Researcher: The target is alanine racemase from Gammaproteobacteria: MTHTLTINLSKIAANWQALNRFVSAPVDCGAVVKADAYSLGMAEVLPALYLAGCRTFYVANLGEALDARGILSDVCGSYSDVAIVVLGGCAPGEERRFIDYRLVPVLVSTAMLERWCTVNGGEHNVLGSILKLNTGMGRLGLEPAEFERVVQDPAYLARADVRMLMSHLACADEPEHSLNAEQLQRFRRALDVSSERYRPLTASLANSAGVCLGGDYHFNAVRPGLGLYTSFAQADACGLGLETAVELHLPVVQVRNLPAGESVGYGATYRAERDARLAVVAGGYADGLFRALSNRAHCWVCAPSGAGGWRVPVVGRISMDTTIVDISAVPEGVVAEGSRIEFIGEHVPLDDLAASAQTINYEILTSLGVRYKRHYIRANPS

The starting design is a 63-residue minibinder: GEEEERARREKIERLVDDLASGSIRNKDSLINFLGKEMEAAGVSEEERQEIYERVKREVERER

Predicted starting complex, target first:
């Protein structure tokens, strides 16, 4: 039985276009496609984003950047059409490949900046580099004192060909968190210092949640990732109209009766209070259905009429390869071996699944694993 | 100028060596990038084809 993960490329493209319209020209709306487009497949996702109008792509490391360069070379007219930005920076010894494959490093430390200055020379790197600051995330980027020292010698920044200042919001998904305004203020002060001591730089601060905080956070470029692949409550609240581009339907392997008083699954953690009817579904924690979903998650059985259906609970501990669902509320004969149950889709929002797993949409998407047959939809939304 | 053209040729040589060495994952997808770089550097169509076939043979041998 085939595990099928459905990926709607038209919805991913439309999500990017919605984000691009929302930030207003001339703000550059990029696309974060690291981790193989959040496990959805960079080979398919990246061309769809390019054709939608995206020209700046963010990846985590050199390996992902080389993959992205290769994929884009099939669809773009010129290598100068696109920027491939490496958020994890440039490790020692990688500098030549960054230059040769036209990759933009995010310089995340003073040591990295120094190595880049030594190799780059400024004369042949047409894409420049990005300097990252720690404004409160506490992960990657120059500390305030380090930045102050670096800007006192502007020839240093010129040799690195620094064209953009970048930072990252720690609390963008909590709009009321005071750190949002604190990071914004720190970032603005750093931009003022660079303008006075070096030159005006372009700036990037916001991820998907940061876009939703408002125009003050947008600067010259935004870096949506999650919002390319799914709606989320904060985006809904600001009227972005994003759609979840991922659906997961799992096949039923067995339908069986469970007498009252009997249990299922490892550790016998679920015991039936009354006679129950169960579906054993092909898909488990090896497939990104986290064990934390055990006895907590719900899924959906569509009615044969195509209108409506039944919300049904996951019962017992999830196994490596299988999940058990109580289908007692579903009329007999509706669910059989080979029937498919919705675990992500219209009736099971990704936010609900993430909440049931006590995690976030990012972890659900990136953990779906490789055993699914990926089915790509390319048609325009009607 | 002449220094820019020499730098482009040197980059082409590094790219060819890099792709031929077997150290990069997904080499097939980067062959198109190499082709675009060679064209921009003024490498003739005949020489581009020769380089392309050499790199492709090395990629197949490493599999």
């Amino acid at each position: 039985m085939t595990h099928t993960l459905t990926i709607n490329l038209s919805k991913i493209a439309a999500n990017w276009q919605a984000l691009n319209r929302f930030v207003s020209a001339p703000v550059d709306c990029g696309a974060v496609v690291k981790a193989d487009a959040y496990s959805l497949g960079m080979a398919e996702v990246l061309p769809a984003l390019y054709l939608a109008g995206c020209r700046t792509f963010y990846v985590a490391n050199l390996g992902e950047a080389l993959d992205a360069r290769g994929i884009l070379s099939d669809v773009c007219g010129s290598y100068s059409d696109v920027a491939i930005v490496v958020l994890g920076g440039c490790a020692p010894g990688e500098e030549r490949r960054f230059i040769d494959y036209r990759l933009v490093p995010v310089l995340v430390s003073t040591a990295m900046l120094e190595r880049w200055c030594t190799v780059n020379g400024g004369e042949h790197n047409v894409l420049g580099s990005i300097l990252k600051l720690n404004t409160g995330m506490g992960r990657l980027g120059l500390e305030p004192a380090e930045f102050e020292r670096v800007v006192q010698d502007p020839a240093y920044l010129a040799r690195a060909d620094v064209r953009m200042l970048m930072s990252h919001l720690a609390c963008a998904d909590e709009p009321e968190h005071s750190l949002n305004a604190e990071q914004l203020q720190r970032f603005r002060r750093a931009l003022d210092v660079s303008s006075e001591r070096y030159r005006p730089l372009t700036a990037s601060l916001a991820n998907s949640a940061g876009v939703c905080l408002g125009g003050d956070y947008h600067f010259n470029a935004v870096r949506p990732g999650l919002g390319l692949y799914t709606s989320f409550a904060q985006a809904d609240a600001c009227g972005l109209g994003l759609e979840t581009a991922v659906e997961l339907h799992l096949p039923v392997v067995q339908v069986r009766n469970l007498p009252a008083g009997e249990s299922v699954g490892y550790g016998a953690t679920y015991r039936a209070e009354r006679d129950a009817r169960l579906a054993v579904v092909a898909g488990g924690y090896a497939d990104g259905l986290f064990r934390a979903l055990s006895n907590r998650a719900h899924c959906w059985v569509c009615a044969p009429s195509g209108a409506g259906g039944w919300r049904v609970p996951v019962v017992g501990r999830i196994s490596m390869d299988t999940t058990i669902v109580d289908i007692s509320a579903v009329p007999e004969g509706v669910v059989a071996e080979g029937s498919r149950i919705e675990f992500i889709g219209e009736h099971v929002p990704l936010d609900d699944l993430a909440a049931s797993a006590q995690t976030i949409n990012y972890e659900i998407l990136t953990s779906l694993g490789v055993r699914y047959k990926r089915h790509y939809i390319r048609a325009n939304p009607s | 100028g002449e220094e820019e053209e020499r730098a482009r040729r040197e980059k082409i040589e590094r790219l060819v060596d890099d792709l031929a060495s077997g150290s990069i994952r997904n080499k097939d997808s980067l062959i198109n990038f190499l082709g675009k770089e060679m064209e921009a550097a003024g490498v003739s169509e005949e020489e581009r084809q020769e380089i392309y076939e050499r790199v492709k043979r090395e990629v197949e041998r490493e599999r």

How does it sit?

Modeller: Every structure and binding effect here is predicted by a model, not measured. On the binder's first helix, Arg14 and Asp18 form salt bridges with target Asp100 and Arg97, respectively. Binder Leu15, the loop's Ile24, and the second helix's Leu30 and Phe33 gather around target Tyr101. Farther along, binder Lys36 reaches target Ser73 and Cys76, and Glu37 pairs with target Arg102. This design is our first reference.

Researcher: What does the swap K11R do in the first helix?

Modeller: Predicted affinity rises. Like lysine, Arg11 rests against target Asp100 near the positive Arg102, but it adds a salt bridge to target Glu123. Its longer reach probably explains the gain. This mutant becomes the reference.

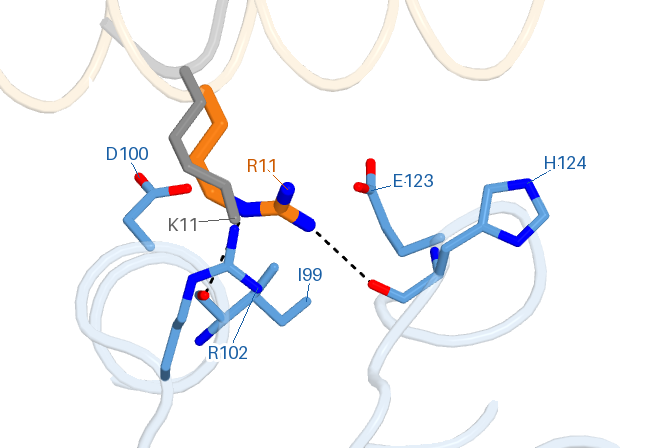
K11R near target Asp100, Arg102 and Glu123, with the old side chain gray, the new one orange and target residues blue. The close-ups each come from a single predicted structure, whose polar contacts are dashed; only those that persist from model to model count as bonds in the text.

Researcher: And I24R in the loop with K36R in the second helix?

Modeller: Predicted affinity falls, so the reference stays. Ile24 lies against target Leu66, Arg97 and Tyr101, whereas Arg24 gives up that packing and brings a positive charge near Arg97. Arg36 keeps lysine's hydrogen bonds to the target backbone, making position 24 the likelier cause.

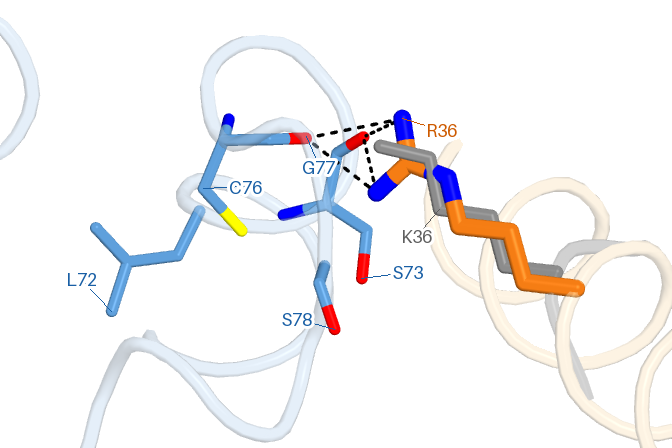
K36R beside target Ser73 and Cys76.

Researcher: What about L30F and F33V, both in the second helix?

Modeller: Predicted affinity falls sharply. In the reference, both residues touch target Arg69 and Tyr101. The mutant cannot be placed reliably, so its contacts are unknown. Crowding at 30 or a gap at 33 could be responsible.

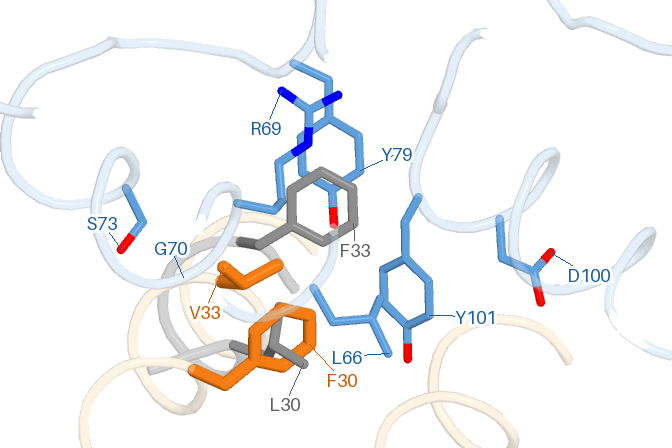
L30F and F33V with target Leu66, Arg69, Tyr79 and Tyr101.

Researcher: Suppose R11K comes with E37I in the second helix.

Modeller: That lowers predicted affinity. Lys11 loses the salt bridge to target Glu123, while Ile37 still touches target Tyr79 but cannot pair with Arg102 as glutamate does. Either lost charge pair may contribute, and neither swap is kept.

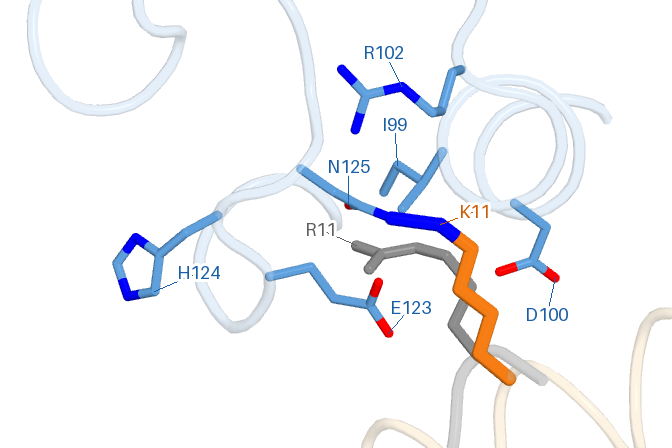
R11K near target Asp100, Arg102 and Glu123.

Researcher: How about A20E in the first helix and S29R in the second?

Modeller: Predicted affinity rises, and both swaps join the reference. Ser29 touches target Gly70, and the longer arginine extends that packing to Ile71. Position 20 has no lasting target contact either way. Arg29 looks like the contributor, though the pair doesn't isolate it.

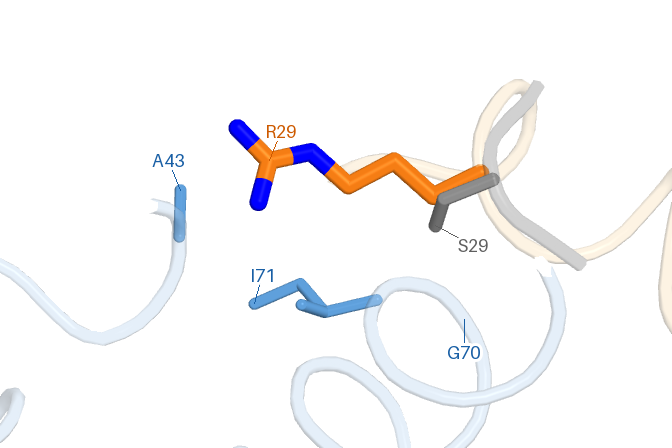
S29R beside target Gly70 and Ile71.

Researcher: What happens with G22I and N26H in the loop?

Modeller: There is a large fall in predicted affinity. His26 retains asparagine's hydrogen bond to target Asp67 and adds contacts with Gly63 and Leu66. Ile22, like glycine, only grazes the target. However, binder Ile24 loses its packing against target Leu66 and Arg97, suggesting that the bulkier loop settles differently.

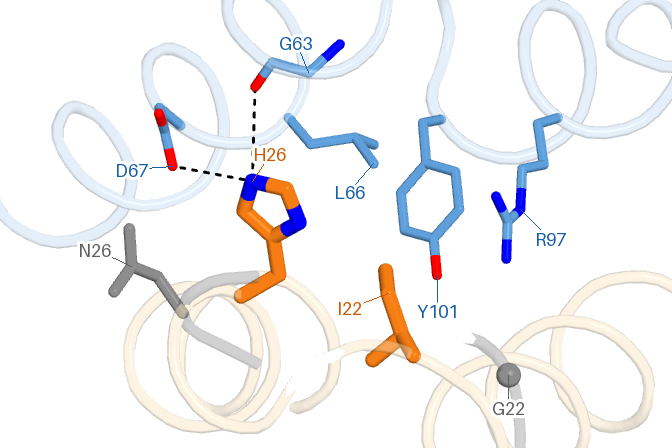
N26H and G22I with target Gly63, Leu66, Asp67 and Arg97.

Researcher: And E13D in the first helix with V55I in the third?

Modeller: Predicted affinity rises, making this mutant the reference. Neither position steadily touches the target before or after, and binder Glu37 loses its salt bridge to target Arg102. The contacts don't explain the gain.

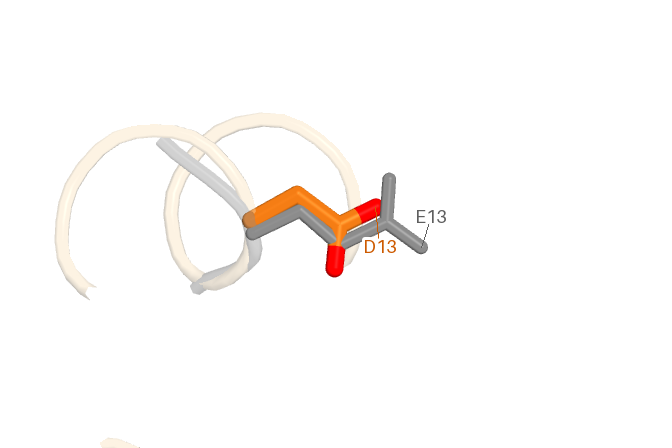
E13D, with no target residue near enough to draw.

Researcher: What does N26W do by itself?

Modeller: Predicted affinity falls steeply. Tryptophan lies against target Gly63, Leu66 and Asp67 but loses asparagine's hydrogen bond to Asp67. A small polar group seems to suit that carboxylate better than a bulky ring. Binder Glu37 regains its salt bridge, without making up the loss.

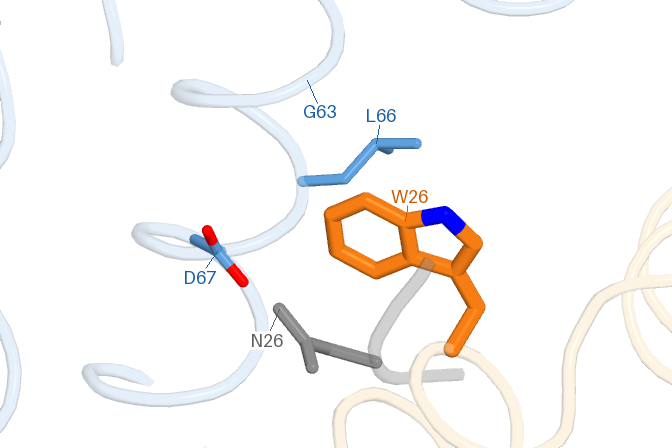
N26W beside target Gly63, Leu66 and Asp67.

Researcher: What about I24P with L30N?

Modeller: This mutant's predicted affinity falls a long way. Pro24 loses isoleucine's hold on target Leu66 and Arg97. Asn30 still touches target Tyr101 but trades leucine's packing against Arg69 for hydrogen bonds to the backbone of Leu66 and Gly70. Binder Asn26 also switches from target Asp67 to Tyr101, hinting at a rearranged loop. Either swap could be responsible.

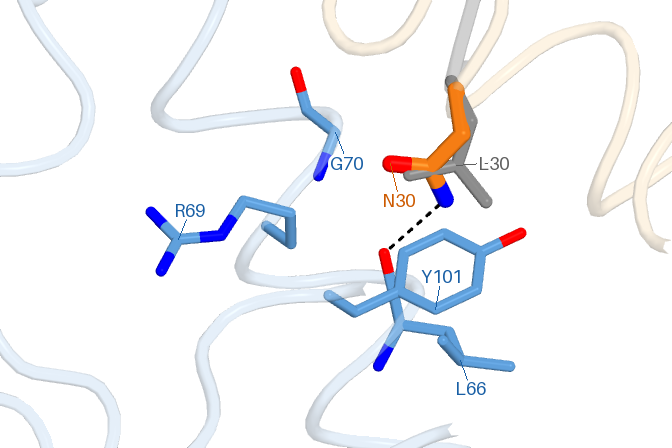
L30N among target Leu66, Arg69, Gly70 and Tyr101.

Researcher: And L30N with D17E in the first helix?

Modeller: Again predicted affinity falls sharply. Neither aspartate nor glutamate at 17 holds a target contact. Asn30 makes the same backbone hydrogen bonds, now without packing against target Arg69 or Tyr101. Suspicion points to the shared swap.

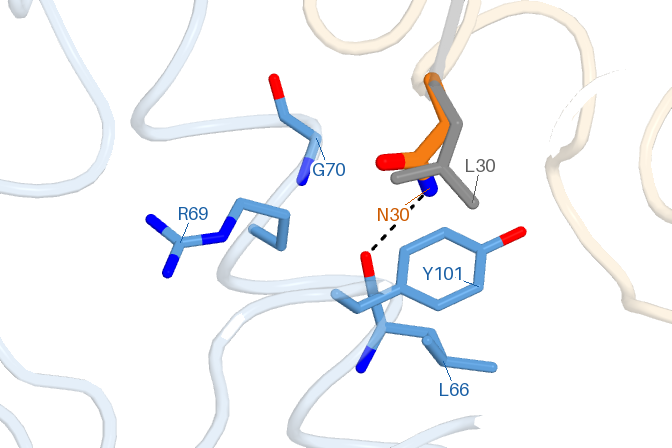
L30N in the mutant carrying D17E, with target Leu66, Arg69, Gly70 and Tyr101.

Researcher: What does L30N do alone?

Modeller: It is enough for a large fall in predicted affinity. Asn30 bonds to the target backbone at Leu66 and Gly70 and touches Tyr101, but the packing against Arg69 is gone. The site appears to favor a hydrophobic side chain: an amide must shed water to enter, and its new hydrogen bonds may not repay that cost.

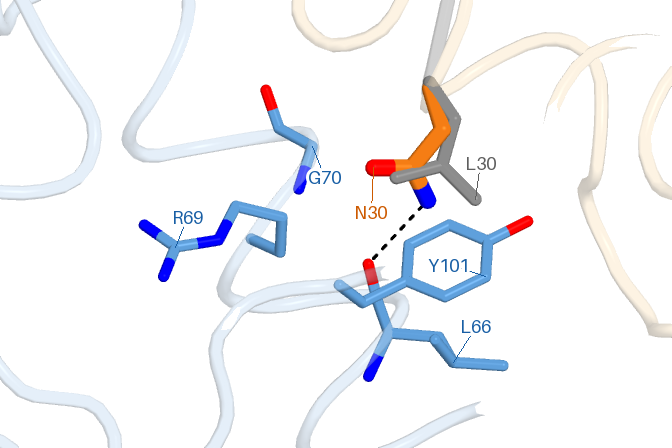
L30N alone, beside target Leu66, Arg69, Gly70 and Tyr101.

Researcher: How do D17E and I24P fare together?

Modeller: Predicted affinity falls, though less than in the Asn30 mutants. Position 17 still has no steady partner, and Pro24 loses the packing against target Leu66 and Arg97. Binder Asn26 also lets go of target Asp67, and binder Arg29 of target Gly70. Proline's constrained backbone may reshape the loop.

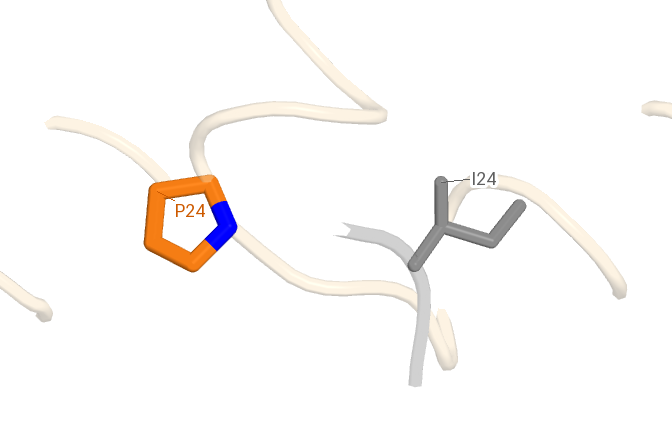
I24P, with the old binder laid onto the new pose and no target residue close enough to draw.

Researcher: What about N26F with L30N?

Modeller: Predicted affinity falls heavily. No dependable pose emerges to show what replaces the contacts of Asn26 with target Asp67 and of Leu30 with target Arg69 and Tyr101. L30N is already costly alone, so this says little about Phe26.

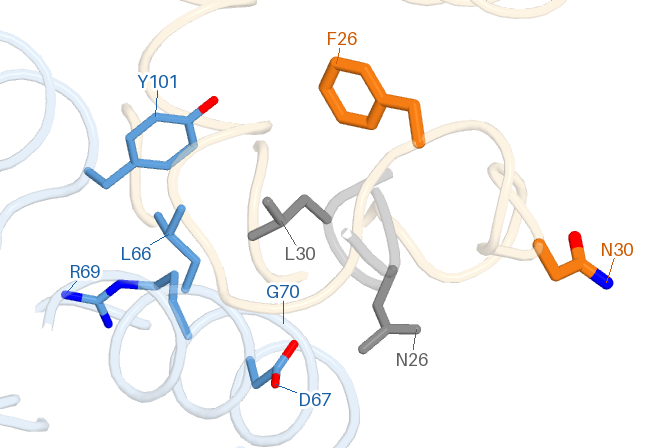
L30N and N26F laid onto the earlier design's pose, with target Asp67, Arg69 and Tyr101.

Researcher: And F33M?

Modeller: That single swap brings a steep fall in predicted affinity. Phe33 sits against target Arg69 and Tyr101, while the mutant's placement is too uncertain to read. Methionine is hydrophobic too, so the flat, rigid ring probably matters, which also fits the earlier mutant containing Val33.

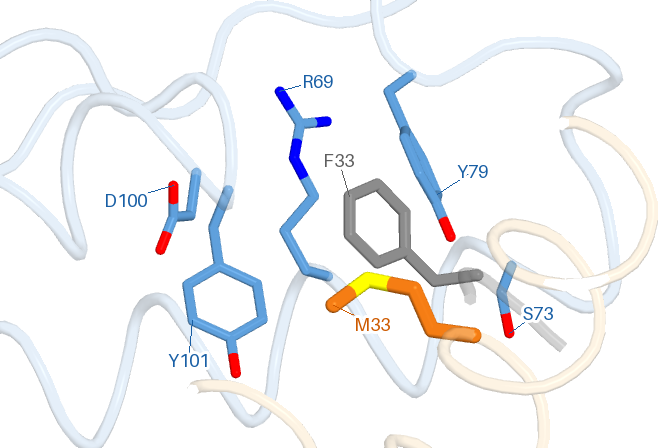
F33M with target Arg69, Tyr79 and Tyr101.

Researcher: What comes of N26F with E58Q in the third helix?

Modeller: Predicted affinity falls far below the reference. Phe26 replaces the hydrogen bond to target Asp67 with packing against Ala43, Asp67 and Ile71. Binder Arg29 loses the salt bridge it has with target Asp67 in the reference, and shifts from Ile71 toward Ser73 and Asp74. Position 58 has no steady target contact in either form, so the ring at 26 is the likelier cause, echoing Trp26.

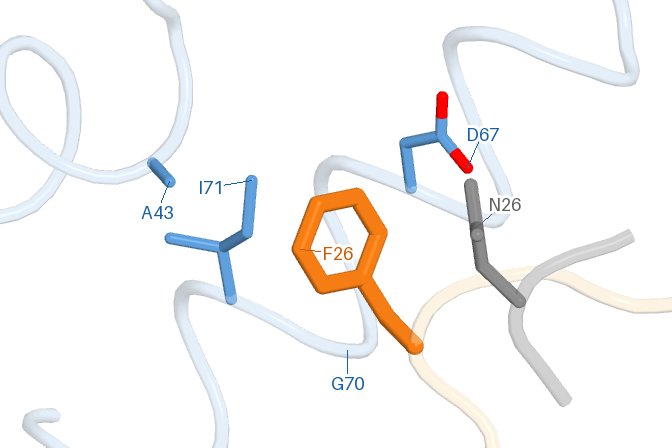
N26F near target Ala43, Asp67 and Ile71.

Researcher: Which design is best overall?

Modeller: The reference carrying K11R, E13D, A20E, S29R and V55I. Its predicted affinity is far above the start's, and its interface is modelled with confidence: GEEEERARRERIDRLVDDLESGSIRNKDRLINFLGKEMEAAGVSEEERQEIYERIKREVERER

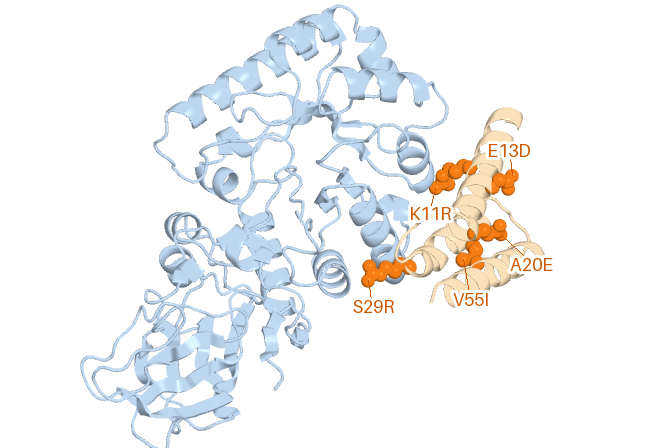
The final complex, with the target pale blue, the binder pale orange and side chains that differ from the start as orange spheres.

Researcher: So what does this target want from a binder?

Modeller: The predictions favor a hydrophobic center, with binder Leu30 and aromatic Phe33 against target Arg69 and Tyr101, and binder Ile24 against target Leu66 and Arg97. Single swaps support 30 and 33, whereas 24 only changes alongside other positions.

Around that center, they favor a small polar Asn26 bonding to target Asp67, arginine at 11 by target Asp100, and probably arginine at 29, reaching target Asp67, Gly70 and Ile71. Binder Arg14, Leu15 and Asp18 maintain the first helix's salt bridges and packing, though no mutant tests them.

They disfavor asparagine at 30, losing the ring at 33, bulky rings at 26, and probably arginine or proline at 24. New contacts are no guarantee of higher predicted affinity when they displace the central packing or the hydrogen bond to target Asp67.